# Mutating a minibinder against a mite glutaredoxin domain

The starting design was a 67-residue minibinder that laid its first and third helices against a mostly helical surface of its target, a glutaredoxin domain-containing protein from Dermanyssoidea.

Target: MDKYLLSAAAVSVVSFYIAARFHKKNRVKMAARQVVNDLIAKNALVVFSKTTCPYCQMVYSILVSDIKAEARFVQLDKRKDGPLIQDVLQEMTGSRSVPKVFVRGSFIGTGDDTRALYENGKLVGILAKAGVKMAQESKL

Starting binder: DDYDDDDEAFRSRRQRRMMEEFMRRRMRRHGLSPEQERRFMRRLRRQPGVGMMGHFKMLDEAIEQRQ

The predicted pose of the binder on its target:
Amino acid sequence: MDKYLLSAAAVSVVSFYIAARFHKKNRVKMAARQVVNDLIAKNALVVFSKTTCPYCQMVYSILVSDIKAEARFVQLDKRKDGPLIQDVLQEMTGSRSVPKVFVRGSFIGTGDDTRALYENGKLVGILAKAGVKMAQESKL
Amino acid sequence: DDYDDDDEAFRSRRQRRMMEEFMRRRMRRHGLSPEQERRFMRRLRRQPGVGMMGHFKMLDEAIEQRQ
């Protein structure tokens, strides 16, 4: 009798631990999703980025250096929640890669997509329609 | 990040060629001459250890100094 009670108690403790850990993981992921949703809702132009990423630097050169657009760069390698944000971005866009460019809450592409839109003359129009502020848009 | 493939995807020969062409086009947009462009690209080739991030910083400096 005692061995059955101890075995049932041990299984119950392990099951409760697994369930509690699963619920914590879900809460942490929901918090990261809220962070992403808030960023893309509050900023007309958001780039999820890493400071070590060459494609991210290319996007910065396009959006900030050349177009002079008001862009929020979110450096995931400088955030403790960066990996969780990448998990959310994978669910939203199909990959964990950076950069991820969002305009007015919509994913418009990766670094190569952004370059292609810019070099084809379409990017400035997309940003203007979305209400992205551009300090020197007449030059480009 | 060892499971993040953004840096690894950049190493392809096609992606490197695209990045170099982007740099050339950017120099032309900012008024650098073909001679200045060739000189920059030679300097960039002589410094492969700096990496692509370093090459973008070199480009920004060259464009800024042009003014």

Binder Met18, Met19, Phe22 and Phe56 covered a largely hydrophobic patch around target Pro54, Tyr55, Met58 and Ile62. Further along helix 1, binder Arg25, Arg26, Arg29 and His30 made polar contacts with target Asp66, Tyr118 and Glu119.

All structures and changes in binding were computed, and none was checked by experiment. Each candidate was made from, and compared with, the best design so far, called the template.

## 1. Phe22Met

Binder Phe22, in helix 1, rested against target Met58, Ile62 and Arg115. The candidate ranked far lower and could not be placed reliably. A flexible methionine probably could not replace the broad, rigid ring.

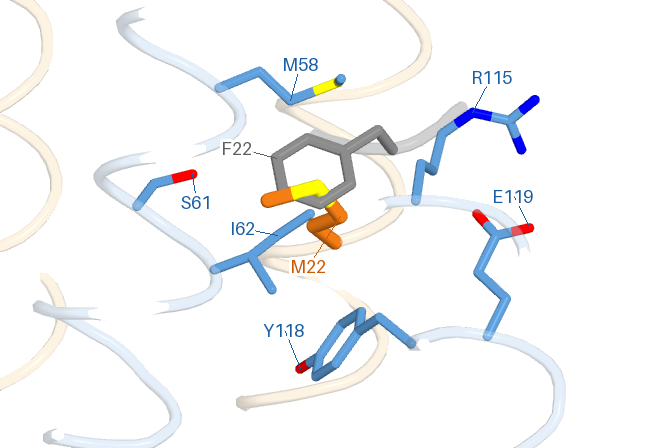
Phe22Met, with the old side chain gray, the new one orange, and target residues including Met58, Ile62 and Arg115 blue. Throughout, dashed lines are the polar contacts of just the one model drawn; some don't hold up in repeat predictions, and the text doesn't count them.

## 2. Glu21Asp

Binder Glu21, in helix 1, had no lasting contact with the target. Shortening it was predicted to be neutral, and the template was kept. Aspartate found no partner either, which may explain why.

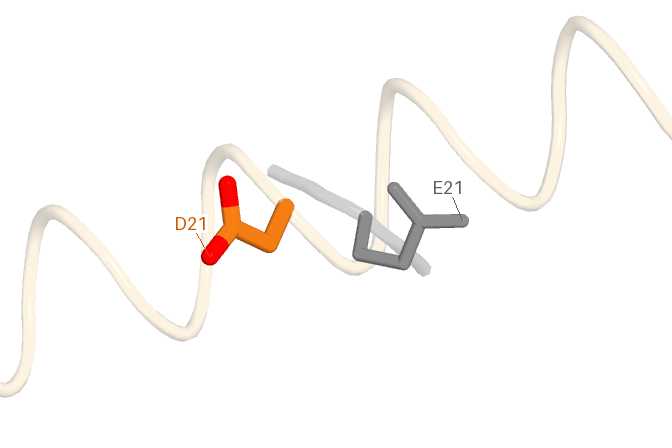
Glu21Asp, with no target residue close enough to draw.

## 3. Met18Ile

On helix 1, binder Met18 touched target Tyr55, Met58 and Arg115. This candidate ranked about level and was not adopted. The binder shifted, leaving isoleucine grazing target Tyr55, Asp112 and Arg115, so close packing here seemed dispensable.

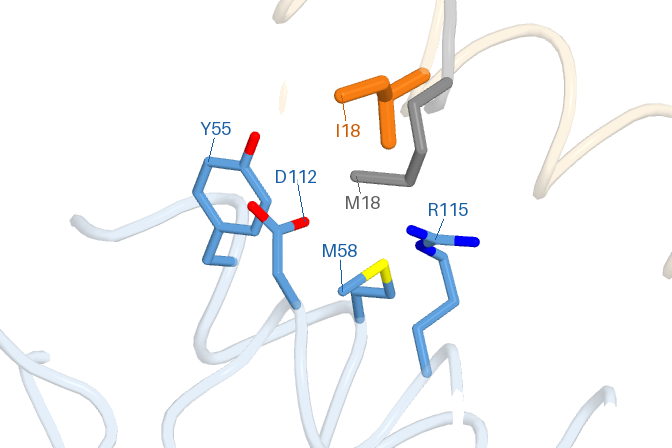
Met18Ile beside target Tyr55, Met58, Asp112 and Arg115.

## 4. Gln15Met + Phe56Tyr

Binder Gln15, in helix 1, touched and hydrogen-bonded to target Tyr55, while Phe56, in helix 3, lay against target Gln57 and Met58. The pair was predicted to impair binding. No dependable arrangement emerged, and either the lost amide or the added hydroxyl could have been responsible.

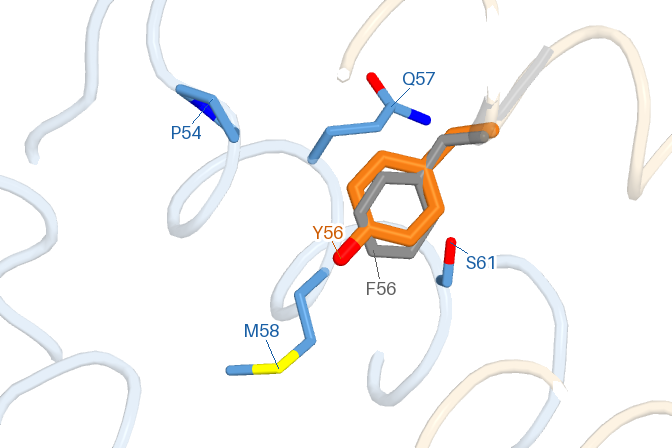
Phe56Tyr laid onto the template's pose, near target Gln57, Met58 and Ser61.

## 5. Met19Trp + Arg25Ser

In helix 1, binder Met19 covered target Pro54, Tyr55 and Met58, and Arg25 formed a salt bridge with target Glu119. By the model, this candidate was far less likely to bind. Its placement was uncertain. Tryptophan may have crowded the patch, though the pair did not separate the two effects.

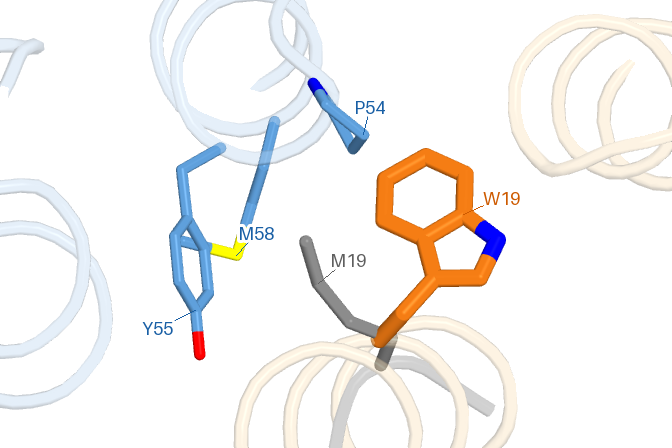
Met19Trp beside target Pro54, Tyr55 and Met58.

## 6. Glu21Asp + Arg25Ser

Binder Glu21 lacked a steady partner, while Arg25 paired with target Glu119. The candidate ranked higher and became the template.

Asp21 now formed a salt bridge with target Arg115, and Ser25 hydrogen-bonded to Glu119. Binder Phe22 also reached target Tyr118, while Arg26 and Arg29 gained hydrogen bonds to target Ser61 and the Tyr118 backbone, respectively. Shorter side chains may have let helix 1 settle closer. Since Glu21Asp alone was neutral, the gain presumably came from Arg25Ser or the combination.

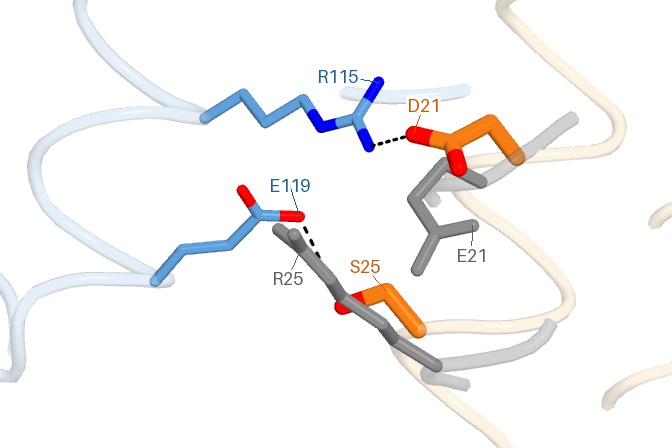
Glu21Asp + Arg25Ser with target Arg115 and Glu119.

## 7. Phe22Asp + Asp60Glu

Binder Phe22 now sat among target Met58, Ser61, Ile62, Arg115 and Tyr118, and binder Asp60, in helix 3, hydrogen-bonded to target Ser65. The mutations were predicted to be strongly deleterious, and no convincing complex formed. Burying a charge in place of the ring was a plausible cause, but Asp60Glu may have contributed.

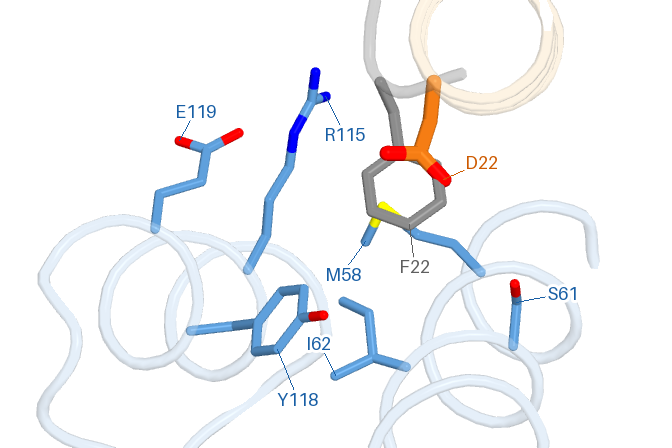
Phe22Asp among target residues including Met58, Ile62 and Tyr118.

## 8. Phe22Ile

Binder Phe22 occupied that same pocket around target Met58 and Ile62. With isoleucine, the design ranked far lower and had no reliable placement. Hydrophobicity alone was apparently insufficient without the ring's reach and flat shape.

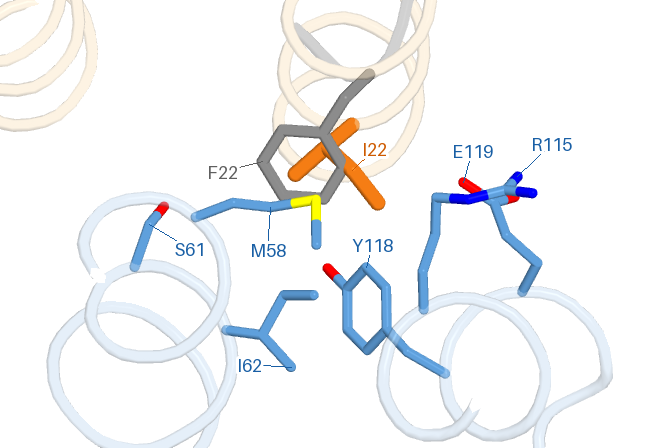
Phe22Ile near target Met58, Ile62 and Tyr118.

## 9. Phe22Tyr

The ring of binder Phe22 touched target Ser61 but could not hydrogen-bond to it. Tyrosine was predicted to improve binding greatly and was carried forward.

Tyr22 retained the ring's packing and added a hydrogen bond to Ser61, likely satisfying a polar group beside the hydrophobic patch. Binder Arg26 gained contact with target Ser65, although binder Asp21 lost its salt bridge and Asp60 its hydrogen bond.

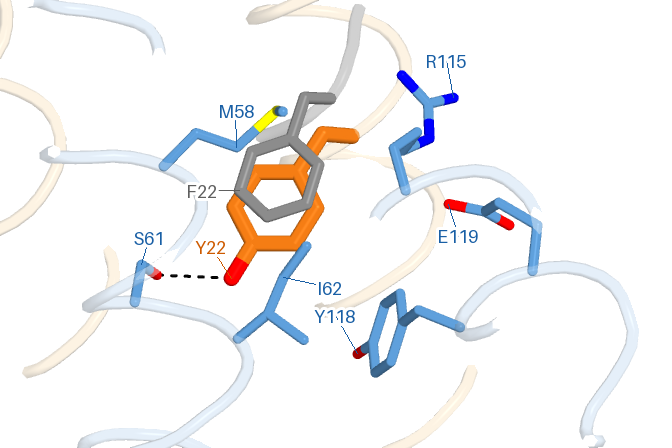
Phe22Tyr with target Met58, Ser61, Ile62 and Tyr118.

## 10. Gln15His

In this template, binder Gln15 leaned on target Pro54. The histidine candidate ranked lower. It kept Pro54, added target Tyr55 and restored the bond from binder Asp60 to target Ser65, so the contacts did not explain the decline.

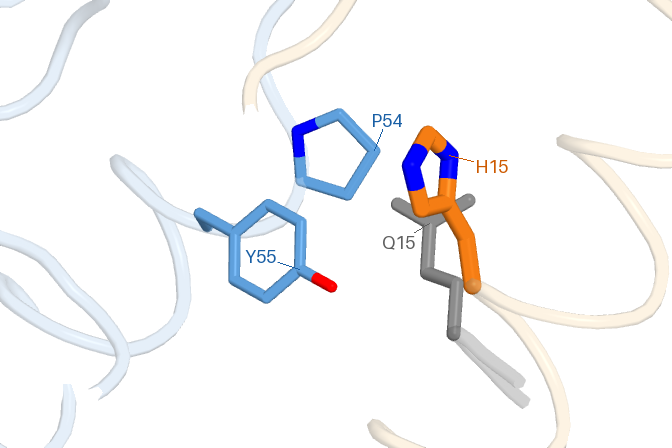
Gln15His beside target Pro54 and Tyr55.

## 11. Val50Met

Binder Val50 lay in a loop with no persistent target contact. The ranking was essentially unchanged, and valine stayed. Methionine also made no steady contact, as expected for a position outside the interface.

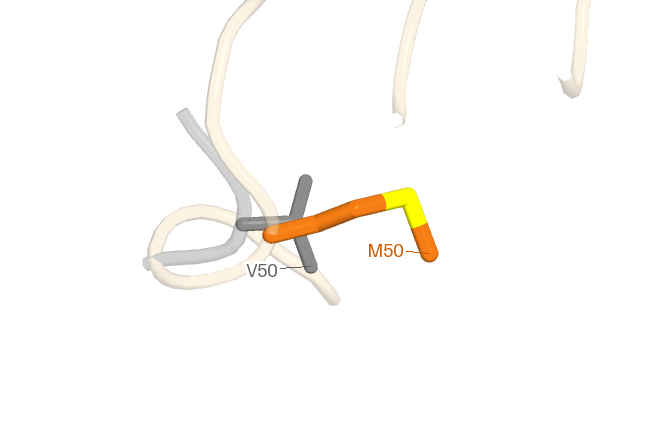
Val50Met, with no target residue near enough to show.

## 12. Met18Pro

Binder Met18 touched target Tyr55, and its backbone hydrogen-bonded to target Arg115. Proline was predicted to be neutral and was not retained. It packed against both residues. Binder Tyr3 reached target Cys53 and Tyr22 bonded to the target's Ser61 backbone, while Ser25 lost its hydrogen bond. The gains may have offset that loss and proline's usual cost in a helix.

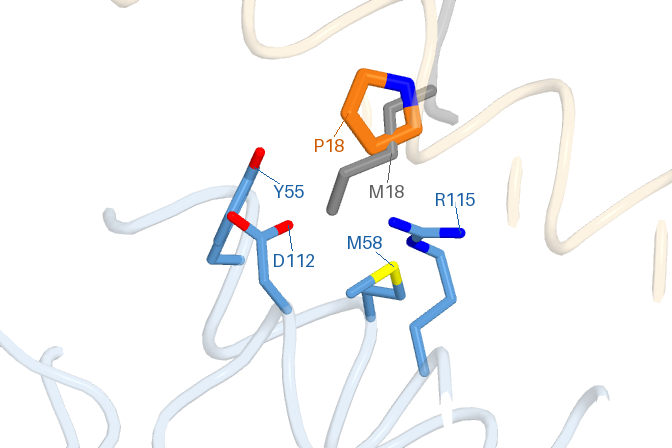
Met18Pro near target Tyr55, Met58, Asp112 and Arg115.

## 13. Asp60His

Binder Asp60 only brushed target Ser65. Histidine made binding far less likely, by the model, and left the binder's position unresolved. So slight a contact did not explain this, although the negative charge may have helped stabilize the arginine-rich binder.

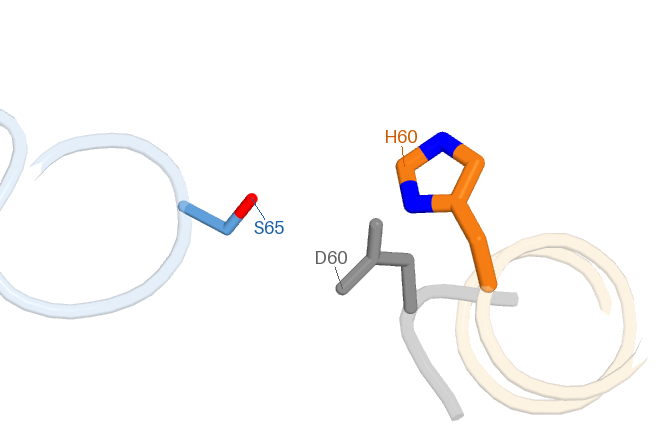
Asp60His beside target Ser65.

## 14. Asp21Arg + Tyr22Phe

Binder Asp21 lightly touched target Arg115, while Tyr22 filled its pocket and bonded to target Ser61. Together the mutations ranked far lower. Phe22 lost that bond and its contacts with target Arg115 and Tyr118, Arg21 found no partner, and binder Met18, Ser25 and Arg26 lost hydrogen bonds. Candidate 9 pointed to the missing hydroxyl as a cause, and repulsion between Arg21 and target Arg115 may have added to it.

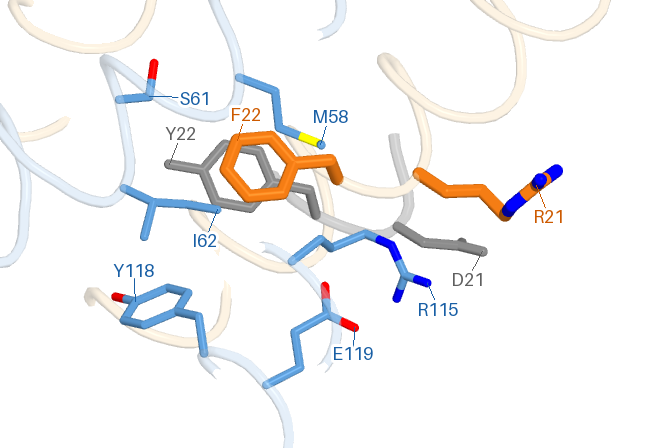
Asp21Arg + Tyr22Phe near target Ser61, Arg115 and Tyr118.

## 15. Arg29Lys

Binder Arg29, late in helix 1, lay against target Tyr118 and hydrogen-bonded to the backbone of Tyr118 and Glu119. Lysine was predicted to impair binding severely. It kept the packing but lost those bonds. Binder Met18, Tyr22 and Arg26 also lost contacts, though Asp21 regained its salt bridge. Arginine's branched hydrogen-bonding group seemed to matter beyond its charge.

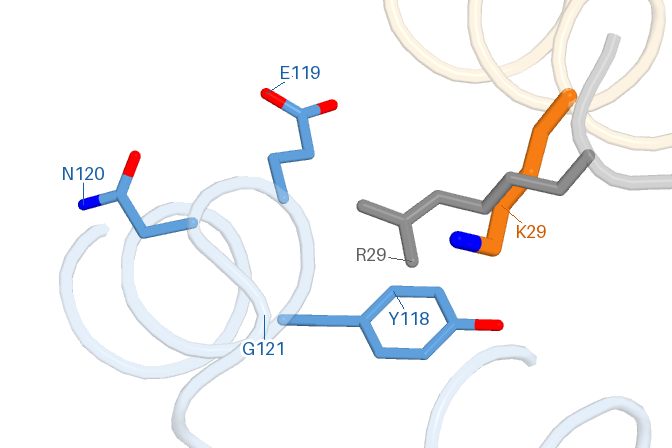
Arg29Lys with target Tyr118, Glu119, Asn120 and Gly121.

## 16. Met19Lys

Binder Met19 rested on target Pro54, Tyr55 and Met58. The candidate was about as likely to bind, by the model, so the template stood. Lys19 made no steady contact, and binder Met18 and Ser25 lost hydrogen bonds. New interactions, including a salt bridge from binder Arg14 to target Asp112, possibly compensated.

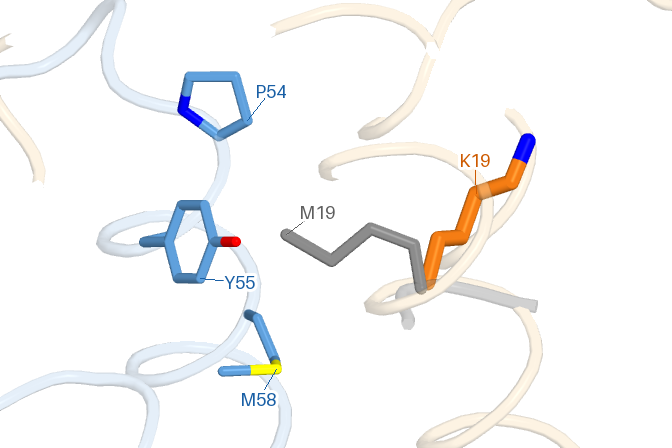
Met19Lys beside target Pro54, Tyr55 and Met58.

## 17. Met52Thr + Phe56Asp

In helix 3, binder Met52 skimmed target Gln57, and Phe56 contacted target Gln57, Met58 and Ser61. The pair was predicted to be highly deleterious, with no trustworthy bound arrangement. A carboxylate beside Met58 was probably unfavorable, but neither mutation was tried alone.

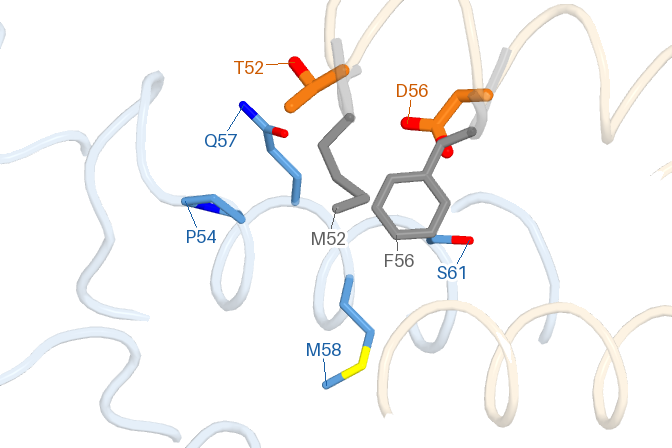
Met52Thr + Phe56Asp laid onto the template's pose, near target Pro54, Gln57, Met58 and Ser61.

## 18. Phe56Leu

Binder Phe56 lay across target Gln57, Met58 and Ser61. Leucine was predicted to be beneficial and joined the template. It kept Gln57 and Ser61, while binder Met18 reached target Pro54 and Asp21 gained a backbone hydrogen bond to target Arg115. Binder Met19 and Arg26 lost some packing. A smaller nonpolar side chain may have let the helices seat more comfortably.

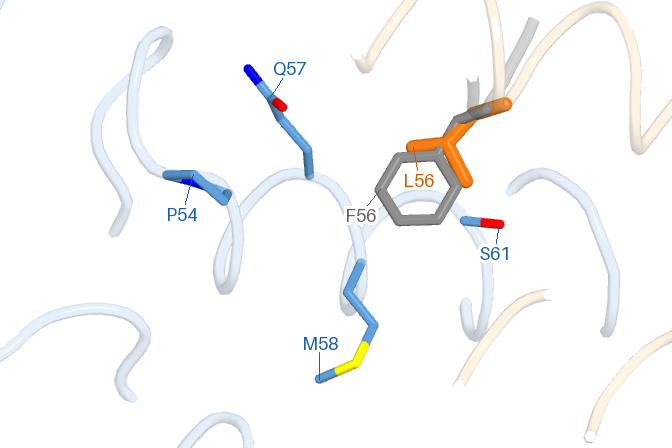
Phe56Leu with target Pro54, Gln57, Met58 and Ser61.

## 19. Gln15Phe

Binder Gln15 still touched target Pro54. With phenylalanine, the candidate ranked lower. The ring contacted target Pro54 and Tyr55, but the binder shifted, pulling Met18 and Met19 off Pro54 and breaking Asp21's backbone bond. The added bulk may have cost more among its neighbors than it gained locally.

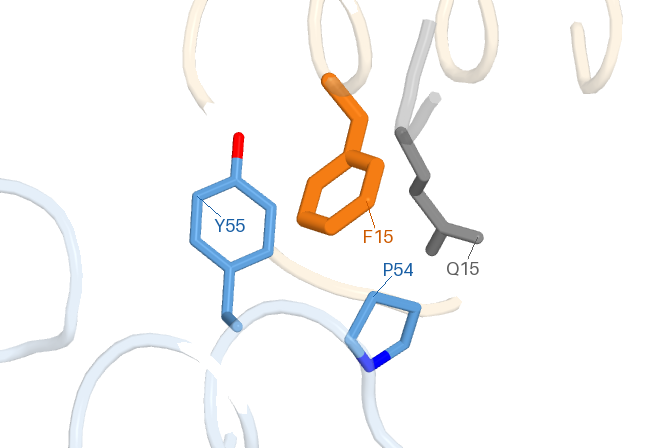
Gln15Phe beside target Pro54 and Tyr55.

## The final design and what the target wants

The best design carried Glu21Asp + Phe22Tyr + Arg25Ser + Phe56Leu. It ranked far higher than the start, with a confidently predicted interface.

Final binder: DDYDDDDEAFRSRRQRRMMEDYMRSRMRRHGLSPEQERRFMRRLRRQPGVGMMGHLKMLDEAIEQRQ

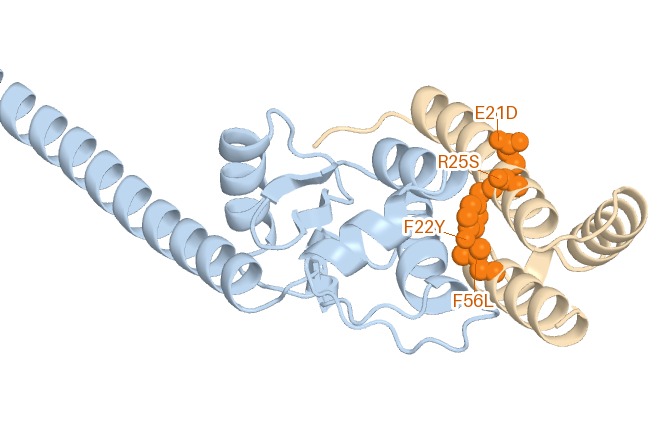
The final complex, with the target pale blue, the binder pale orange and the mutated side chains as orange spheres.

Above all, the predictions favored tyrosine at binder position 22, with its ring against target Met58 and Ile62 and a hydrogen bond to Ser61. They also favored arginine at 29 to engage the target's Tyr118 backbone, the short Asp21 and Ser25 pair facing target Arg115 and Glu119, and leucine at 56 against target Gln57 and Ser61. Binder Gln15 and Asp60 were best left alone, for less clear reasons. Binder Arg26 and His30 held target Asp66 but were never varied, while positions 18 and 19 covered the patch around target Pro54 yet tolerated some substitutions.

The predictions argued against nonaromatic residues at binder position 22, lysine at 29, rings at 15 and histidine at 60. Tryptophan at 19, arginine at 21 and tyrosine or aspartate at 56 were also suspect, though each appeared only alongside another mutation.